Interviewer: What is the target?

Designer: Molybdenum cofactor sulfurase from Dictyobacter, possibly just one domain of it.

Interviewer: And the site?

Designer: A patch of strands and loops, met by the second and third helices of a 66-residue minibinder.

Interviewer: Here is the target sequence: MTEKIWWNGEVAALYIAPAADEPMQEVDNALLVADQGIVGDRYFAQAGTHSGPDGQSYEVTLIESEAVESVQTENKIMVTAADMRRNIVTKGFALSHLVDKEFRIGDTVLRGIALCEPCPHLMEKTSHKVAVGFIHRGGLGAKIISGGLINVGDPIHS

And the starting binder: SEERERLRREIIELSEAVKRGDDDAFFRLLEAFREYKKYAEDDPEMREMRRRHKEAAREFMRRARQ

Here is the predicted structure of the unmutated complex.
């Protein structure tokens, strides 16, 4: 039962949108359901509506708060994780190496599927320079392996 | 098939129960829809069952967050 203590990340923020054309809403918790996504989110129970570069389906999306902050600073613009339309904002936990890897948020288990591209809405709202700034750090699309309730502040680890 | 038809009827019934305030029905709805997806293609019936499921889920979370 003794757990190895690693450098843990944490959930910095959570976002959902009830419909594809509605703003992302910040929430304190989210109910993750394996094979279906986040309850109340626009993509919940969809068959592959999140498509990656190779046609894979995501159930949830994550982005590092550090990546968002870096793009803001480098481009002197106020772009947010909500503007990127990501569900889970991480702090202190690197995402780019997690393609095909499992990781935990609280008691839930997720699996990285593919790195996320900047969304078309971002290209329309900002400049190509900002969109290019997110290349390779636009986030991670993931599948829910074991669901449950997650909360802002929950630990994230491999 | 008979199993797909049974699940269709179950999803309709459970989604309506959730909309009426039966929160326990939602957890049964999650399971029924998960099983339904195994039999369904992307056709009008599947789209209607998905719509019902999503509306029920939205209502469930709205109440849970109040």
């Amino acid at each position: 039962m003794t757990e190895k203590i690693w450098w843990n990340g944490e959930v910095a923020a959570l976002y959902i949108a009830p419909a594809a054309d509605e703003p992302m809403q910040e929430v304190d918790n989210a109910l993750l359901v394996a094979d279906q996504g986040i309850v109340g989110d626009r993509y919940f129970a969809q068959a592959g509506t999140h498509s990656g570069p190779d046609g894979q389906s995501y159930e949830v999306t994550l982005i590092e708060s550090e990546a968002v902050e870096s793009v803001q600073t480098e481009n002197k613009i106020m772009v947010t994780a909500a503007d990127m339309r990501r569900n889970i904002v991480t702090k202190g936990f690197a995402l780019s190496h997690l393609v095909d890897k499992e990781f935990r948020i609280g008691d839930t288990v997720l699996r990285g599927i593919a790195l996320c591209e900047p969304c078309p809405h971002l290209m329309e709202k900002t400049s190509h320079k900002v969109a290019v700034g997110f290349i390779h750090r636009g986030g991670l699309g993931a599948k829910i392996i074991s669901g449950g309730l997650i909360n802002v502040g929950d630990p994230i680890h491999s | 098939s008979e199993e797909r038809e049974r699940l269709r009827r179950e999803i309709i019934e459970l989604s309506e129960a959730v909309k009426r305030g039966d929160d326990d029905a939602f957890f049964r709805l999650l399971e029924a829809f998960r099983e339904y997806k195994k039999y369904a293609e992307d056709d009008p019936e599947m789209r209607e069952m998905r719509r019902r499921h999503k509306e029920a889920a939205r209502e469930f979370m709205r109440r849970a967050r109040q």

How do they fit together?

Designer: Binder Phe26, Leu30 and Met61 rest on the target's hydrophobic Leu31, Val33 and Val39, while binder Phe33, Arg50, His53 and Ala57 meet the target loop around Phe44 and Ala45. All structures and outcomes here are computed predictions about the interface, not measurements. The starting binder is the current lead until something beats it.

Interviewer: Will the target be bound less tightly after Met46→Phe + Ala57→Gly?

Designer: Yes, much less tightly, the prediction says. In the binder's third helix, Met46 has no steady contact and Ala57 rests on target Phe44. The variant has no reliable placement, so contacts cannot tell us which mutation matters.

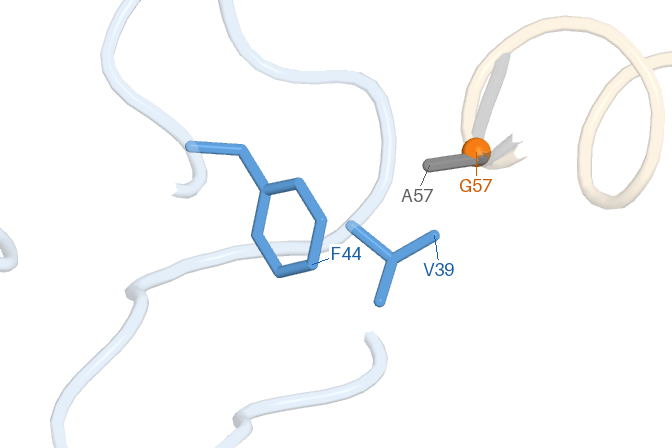
Ala57→Gly on the lead's pose near target Val39 and Phe44, with the old side chain gray, the new one orange and target residues blue. These views use one predicted model apiece and draw its polar contacts as dashes; the description keeps to bonds found in a majority of the models.

Interviewer: True or false: relative to the current lead, His53→Asp + Arg58→Ser would favor binding.

Designer: False; it is predicted to disfavor binding heavily. Binder His53 hydrogen-bonds to target Gln36 and leans on Phe44, while binder Arg58 lies against target Pro18. The shorter replacements may reach neither patch, and no convincing complex emerges.

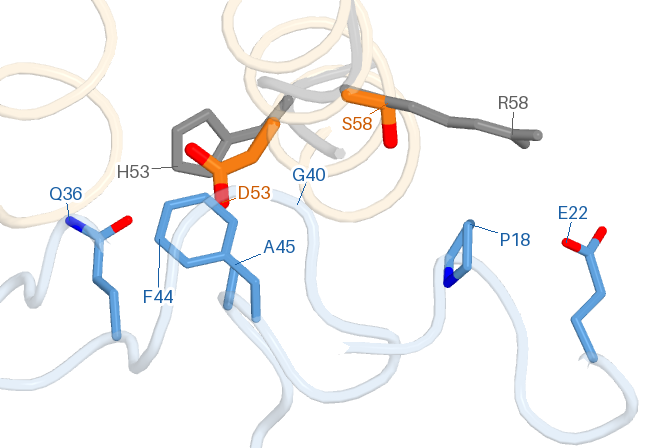
His53→Asp + Arg58→Ser on the lead's pose, with target Pro18, Gln36 and Phe44.

Interviewer: True or false: with Lys37→Tyr + Ala57→Leu, the binder no longer binds as well as the current lead.

Designer: True, it is modelled to bind far less well. Binder Lys37, in the second helix, hydrogen-bonds to the backbone of target Asp35. A stiff tyrosine may not reproduce that, and leucine may crowd target Phe44. The new arrangement is uncertain.

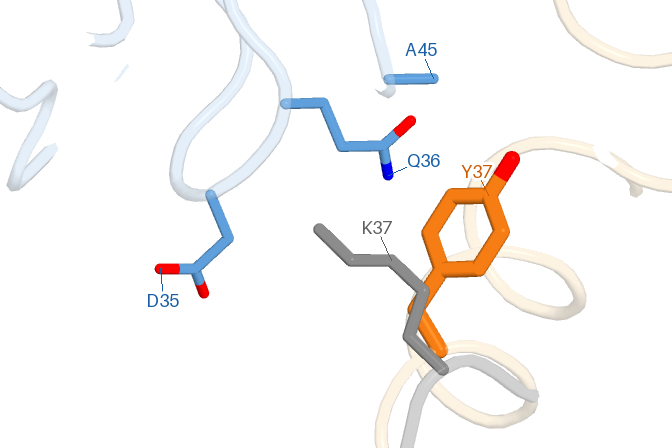
Lys37→Tyr on the lead's pose, near target Asp35, Gln36 and Ala45.

Interviewer: Say we engineered Phe33→Tyr + Ala57→Phe into the binder. Gain, loss, or no real change?

Designer: A large predicted loss, with no dependable pose. Binder Phe33 covers target Ala45, a nonpolar contact with little use for a hydroxyl. A ring at binder position 57 may also be too big for the space beside target Phe44.

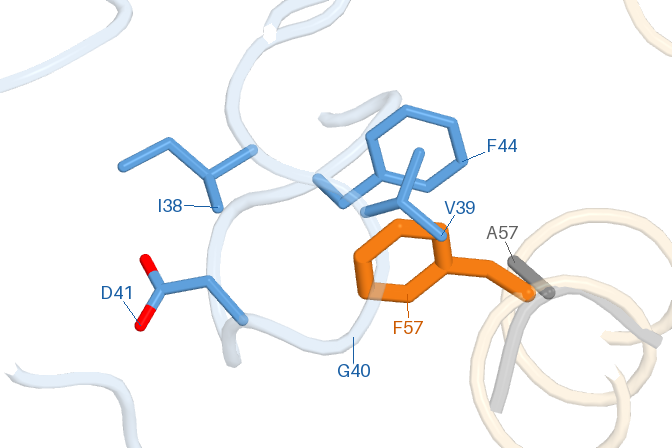
Ala57→Phe on the lead's pose, near target Val39, Gly40 and Phe44.

Interviewer: Does Phe33→Lys + Arg50→Tyr loosen the hold on the target?

Designer: Yes, greatly, in the model, which cannot place this binder with confidence. Binder Arg50 hydrogen-bonds to the backbone of target Ala45 and lies along Ala45 and Gln46. Replacing it along with Phe33 probably undoes the grip on Ala45 from both helices.

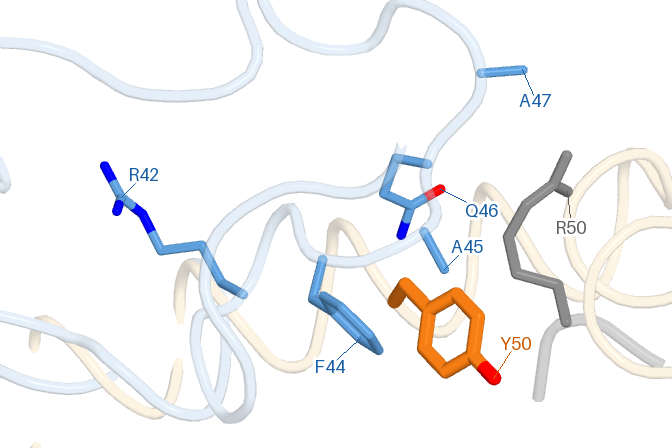
Arg50→Tyr on the lead's pose, beside target Phe44, Ala45 and Gln46.

Interviewer: True or false: Phe26→Leu + Arg50→Ala would favor binding over the current lead.

Designer: False; predicted binding falls sharply and the pose is unresolved. Leucine offers less surface than binder Phe26 presents to target Val39, and alanine cannot supply Arg50's side-chain hydrogen bonding. Either could be responsible.

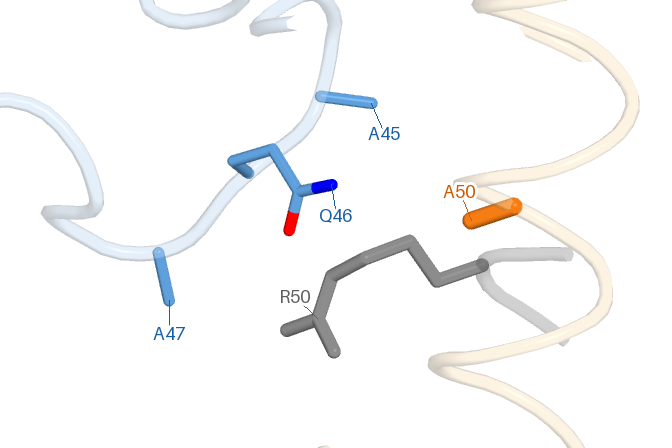
Arg50→Ala on the lead's pose, near target Ala45, Gln46 and Ala47.

Interviewer: True or false: with His53→Leu + Lys54→Asn, the binder falls short of the current lead.

Designer: True, it is expected to bind less well. Leucine could still touch target Phe44 but cannot hydrogen-bond to Gln36, and asparagine may be too short for binder Lys54's bond to the backbone of target Arg42. The pose is too doubtful to confirm this.

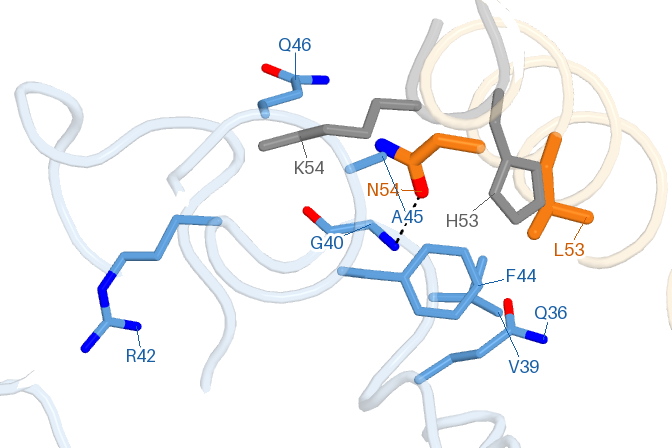
His53→Leu + Lys54→Asn, with target Gln36, Arg42 and Phe44.

Interviewer: Suppose we make His53→Thr + Arg58→Lys. Gain, loss, or no real change?

Designer: A heavy computed loss, without a trustworthy placement. Lysine keeps the binder's long, positive side chain near target Pro18, but threonine lacks histidine's reach and ring. I suspect the loss of the bridge between target Gln36 and Phe44, though it isn't isolated.

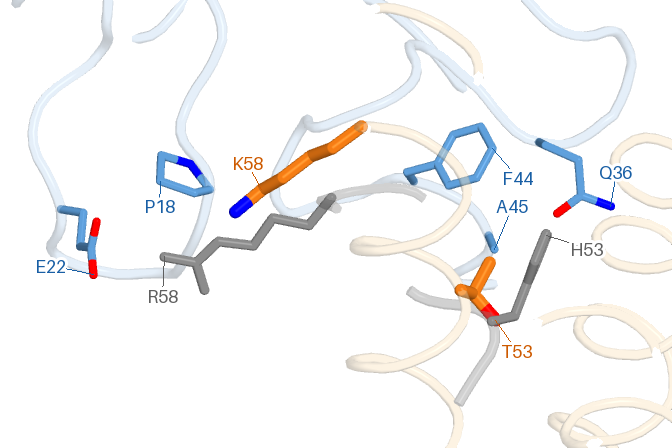
His53→Thr + Arg58→Lys, with target Pro18, Gln36 and Phe44.

Interviewer: Will the target be held less tightly after Phe33→Asp + Arg58→His?

Designer: Yes, far less tightly, by prediction. Aspartate puts a charge where a binder ring covered the methyl group of target Ala45, and histidine shortens the reach toward target Pro18. Both may hurt; no clear binding mode appears.

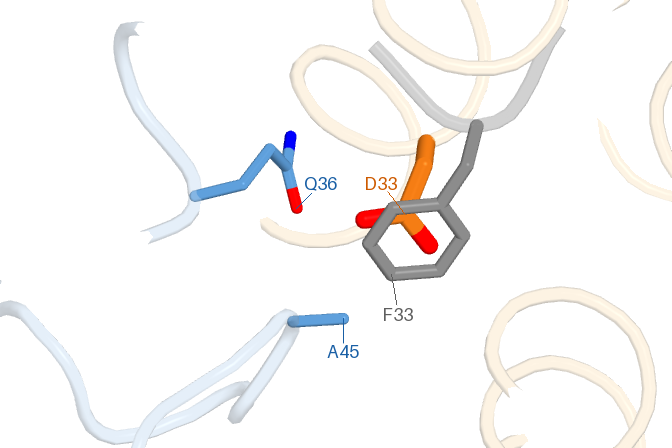
Phe33→Asp, near target Gln36 and Ala45.

Interviewer: True or false: relative to the current lead, Leu30→Val + Ala64→Leu would favor binding.

Designer: True in the prediction, and this becomes the current lead. Binder Val30, like leucine, touches target Val33 and makes a backbone hydrogen bond to Gln36. Binder Leu64 reaches target Leu149, where alanine had no steady contact, plausibly extending the hydrophobic patch.

Elsewhere, binder Ala57 picks up target Val39, binder Phe60 meets target Leu31, and binder Arg65 adds a hydrogen bond to target Asn29. Binder Phe26 leaves target Val39.

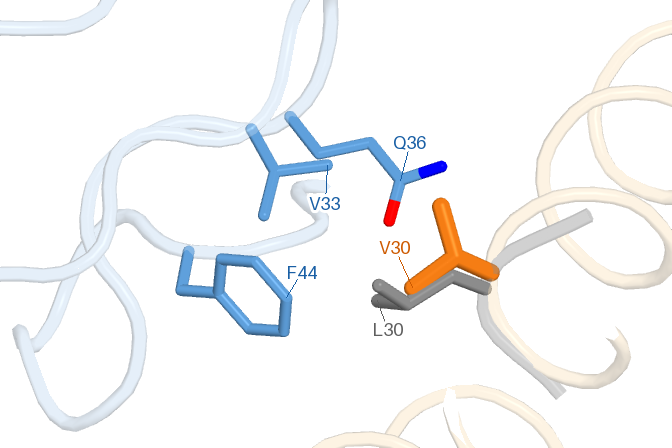
Leu30→Val, with target Val33, Gln36 and Phe44.

Interviewer: True or false: with Glu45→Ala + Met46→Phe, the binder no longer matches the current lead.

Designer: True, it is predicted to bind much less well, with no settled pose. In the lead, binder Glu45 has no steady target contact and Met46 only grazes target Ala47, so the contacts don't explain the drop.

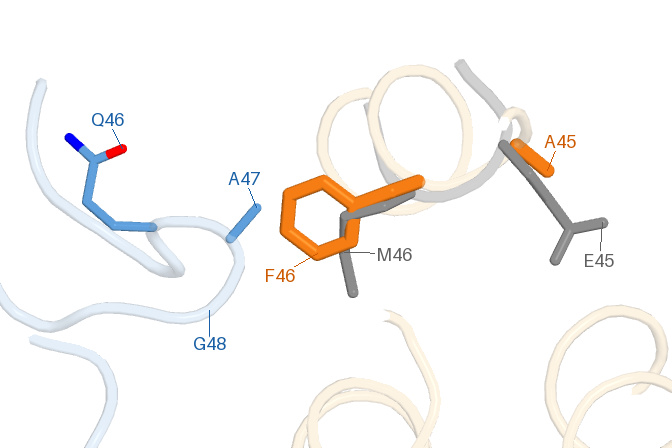
Glu45→Ala + Met46→Phe on the lead's pose, near target Gln46, Ala47 and Gly48.

Interviewer: Say we introduce Met46→Phe + Lys54→Gln. Gain, loss, or no real change?

Designer: A predicted gain, and both are carried forward. Binder Phe46 sits against target Ala47, which methionine only brushed. Binder Lys54 was by now just skimming target Arg42 and Phe44, and glutamine skims only Phe44. Binder Ala40 also meets target Ala47, while binder Lys37 and Arg50 gain hydrogen bonds to the backbones of target Gln46 and Arg42, respectively.

The loop seems better enclosed, but Phe46 also appeared in designs that fared badly, so its value apparently depends on the accompanying mutations.

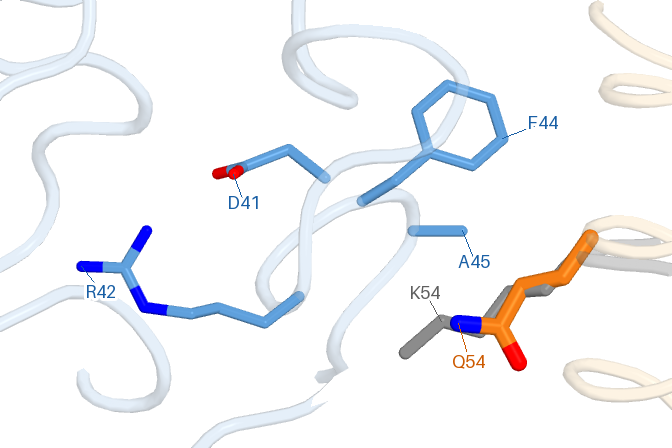
Lys54→Gln, with target Asp41, Arg42, Phe44 and Ala45.

Interviewer: Will binding be weaker after Lys37→Asp + Arg50→Glu?

Designer: Yes, much weaker as modelled, and the placement is unreliable. Binder Lys37 bonds to the backbone of target Asp35 and Gln46, and binder Arg50 to that of target Arg42, Phe44 and Ala45. Backbone carbonyls need hydrogen-bond donors, which these acidic side chains lack.

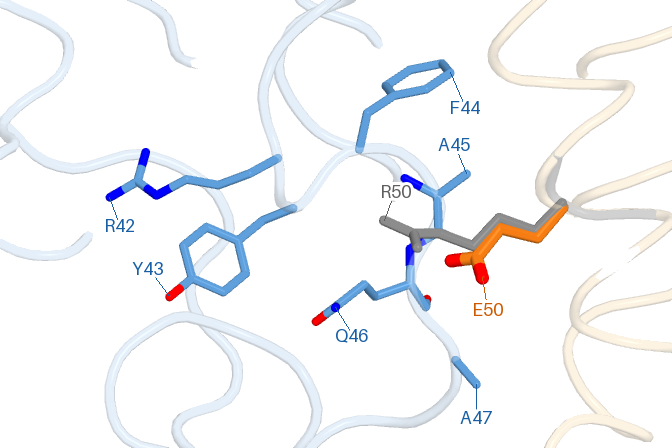
Arg50→Glu on the lead's pose, along the target loop from Arg42 to Ala47.

Interviewer: True or false: Phe46→Val + Arg58→Gln would favor binding over the current lead.

Designer: False; a steep decline is predicted, with no firm pose. Valine probably cannot reach target Ala47 as binder Phe46 does. Binder Arg58 only brushes target Val39 and Gly40 in this lead.

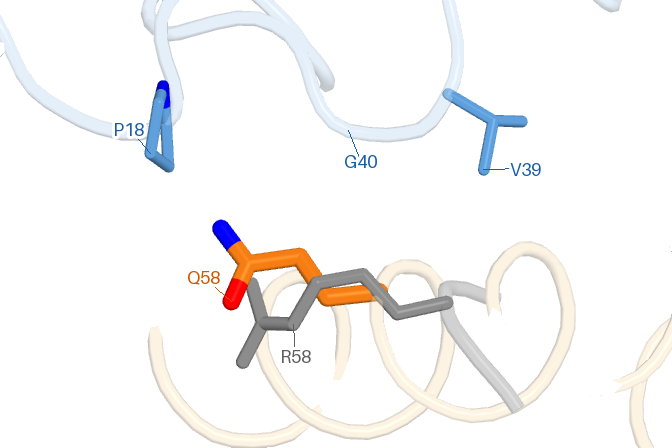
Arg58→Gln, near target Pro18, Val39 and Gly40.

Interviewer: True or false: with Arg34→Lys + Arg58→Gln, the binder no longer binds as well as the current lead.

Designer: True, it is computed to bind less well. Binder Arg34 grazes target Asp35 and Gln36, lysine only Gln36. Binder Gln58 lightly touches target Pro18 and Gly40, and binder Ala40 loses target Ala47. These small shifts explain little, but the milder drop suggests that losing Phe46 hurt the previous design.

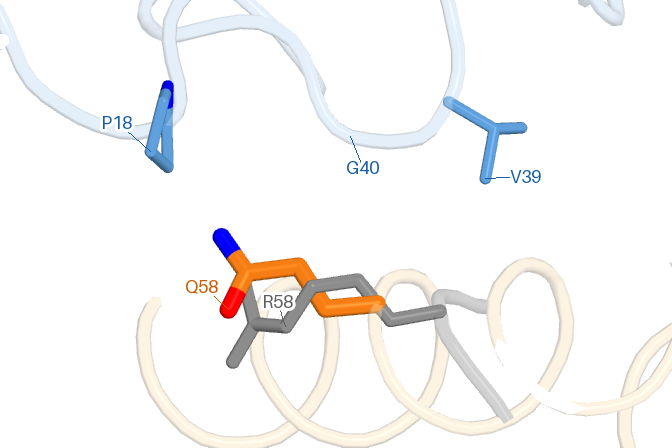
Arg58→Gln, with target Pro18, Val39 and Gly40.

Interviewer: Say we engineered in Phe26→Met + Phe60→Met. Gain, loss, or no real change?

Designer: A large expected loss, with the complex poorly defined. Both binder rings rest on target Leu31 in the lead. Methionine is hydrophobic too, but thinner and more flexible, so it may not form the same firm surface.

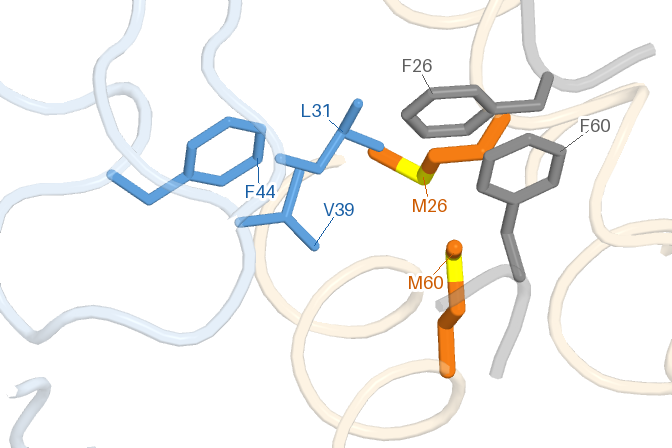
Phe26→Met + Phe60→Met on the lead's pose, near target Leu31, Val39 and Phe44.

Interviewer: Will the target be bound less tightly after Val30→Leu + Arg34→Ala?

Designer: No, about equally tightly in the prediction, so the lead stays. Binder Leu30 keeps valine's contacts with target Val33 and Gln36. Binder Ala34 grazes target Gln36 but no longer Asp35, and binder Ala40 loses target Ala47. Position 30 seems to accept either branched side chain, and Arg34 looks dispensable here.

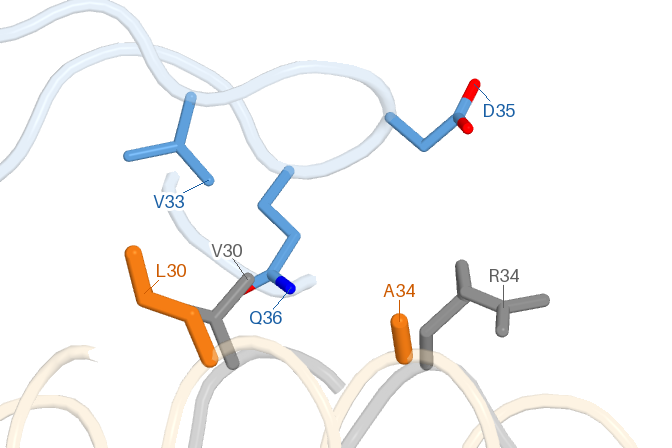
Val30→Leu + Arg34→Ala, with target Val33, Asp35 and Gln36.

Interviewer: True or false: relative to the current lead, Ser15→Ala + Ala57→Gly would favor binding.

Designer: True, as predicted, making this the current lead. Binder position 15, in the first helix, has no steady target contact either way, though alanine may stabilize the helix. Binder Ala57 pressed on target Val39 and Phe44, whereas glycine only brushes Val39. Binder Phe26 regains target Val39, and binder Arg65 settles against target Val27.

Removing the methyl may let the helices seat differently. But neither mutation is isolated, and Gly57 with Phe46 fared badly in the starting binder, so context matters.

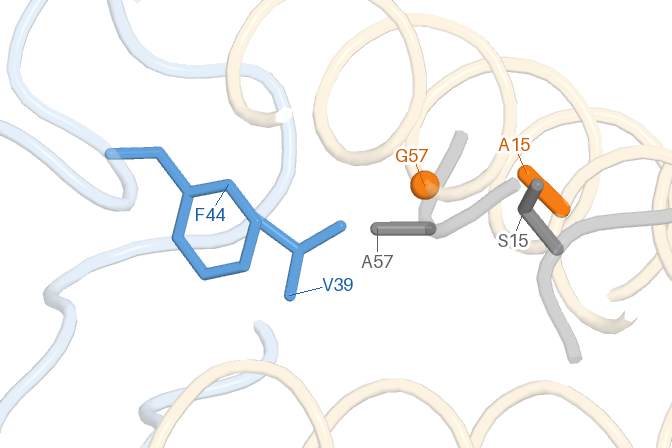
Ser15→Ala + Ala57→Gly, with target Val39 and Phe44.

Interviewer: Which design is best overall?

Designer: That last one, with a confidently modelled interface and far better predicted binding than the start. It carries Ser15→Ala + Leu30→Val + Met46→Phe + Lys54→Gln + Ala57→Gly + Ala64→Leu.

Its sequence is: SEERERLRREIIELAEAVKRGDDDAFFRLVEAFREYKKYAEDDPEFREMRRRHQEAGREFMRRLRQ

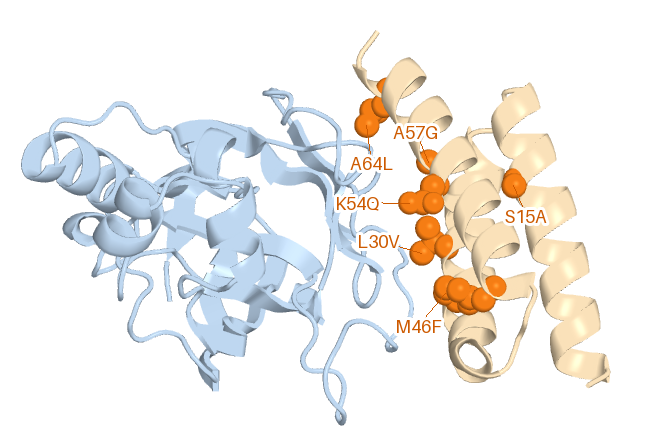
The whole final complex, with the target pale blue, the binder pale orange and side chains that differ from the start as orange spheres.

Interviewer: So what does this target want from a binder?

Designer: The predictions favor hydrophobic cover for the target's strands and nearby loop: binder Phe26, Phe60 and Met61 over target Leu31 and Val39, and binder valine or leucine at 30 against target Val33. Binder Leu64 arrives with a gain, though its contact with target Leu149 is not evident in the final model.

They favor long hydrogen-bond donors for the exposed target backbone: binder Lys37 to Asp35 and Gln46, binder Arg50 along Arg42 to Ala45, and binder Arg65 to Asn29. Binder His53 bridges target Gln36 and Phe44. Binder Phe33 covers target Ala45, binder Glu41 lies against target Thr49, and, in the right background, binder Phe46 covers target Ala47.

Since mutations always come in pairs, the cautions are inferences. In the binder, the predictions favor keeping position 57 small and retaining Arg58, and avoiding acids at 37 and 50, charges at 33, replacements for His53, and thinner side chains at 26 and 60.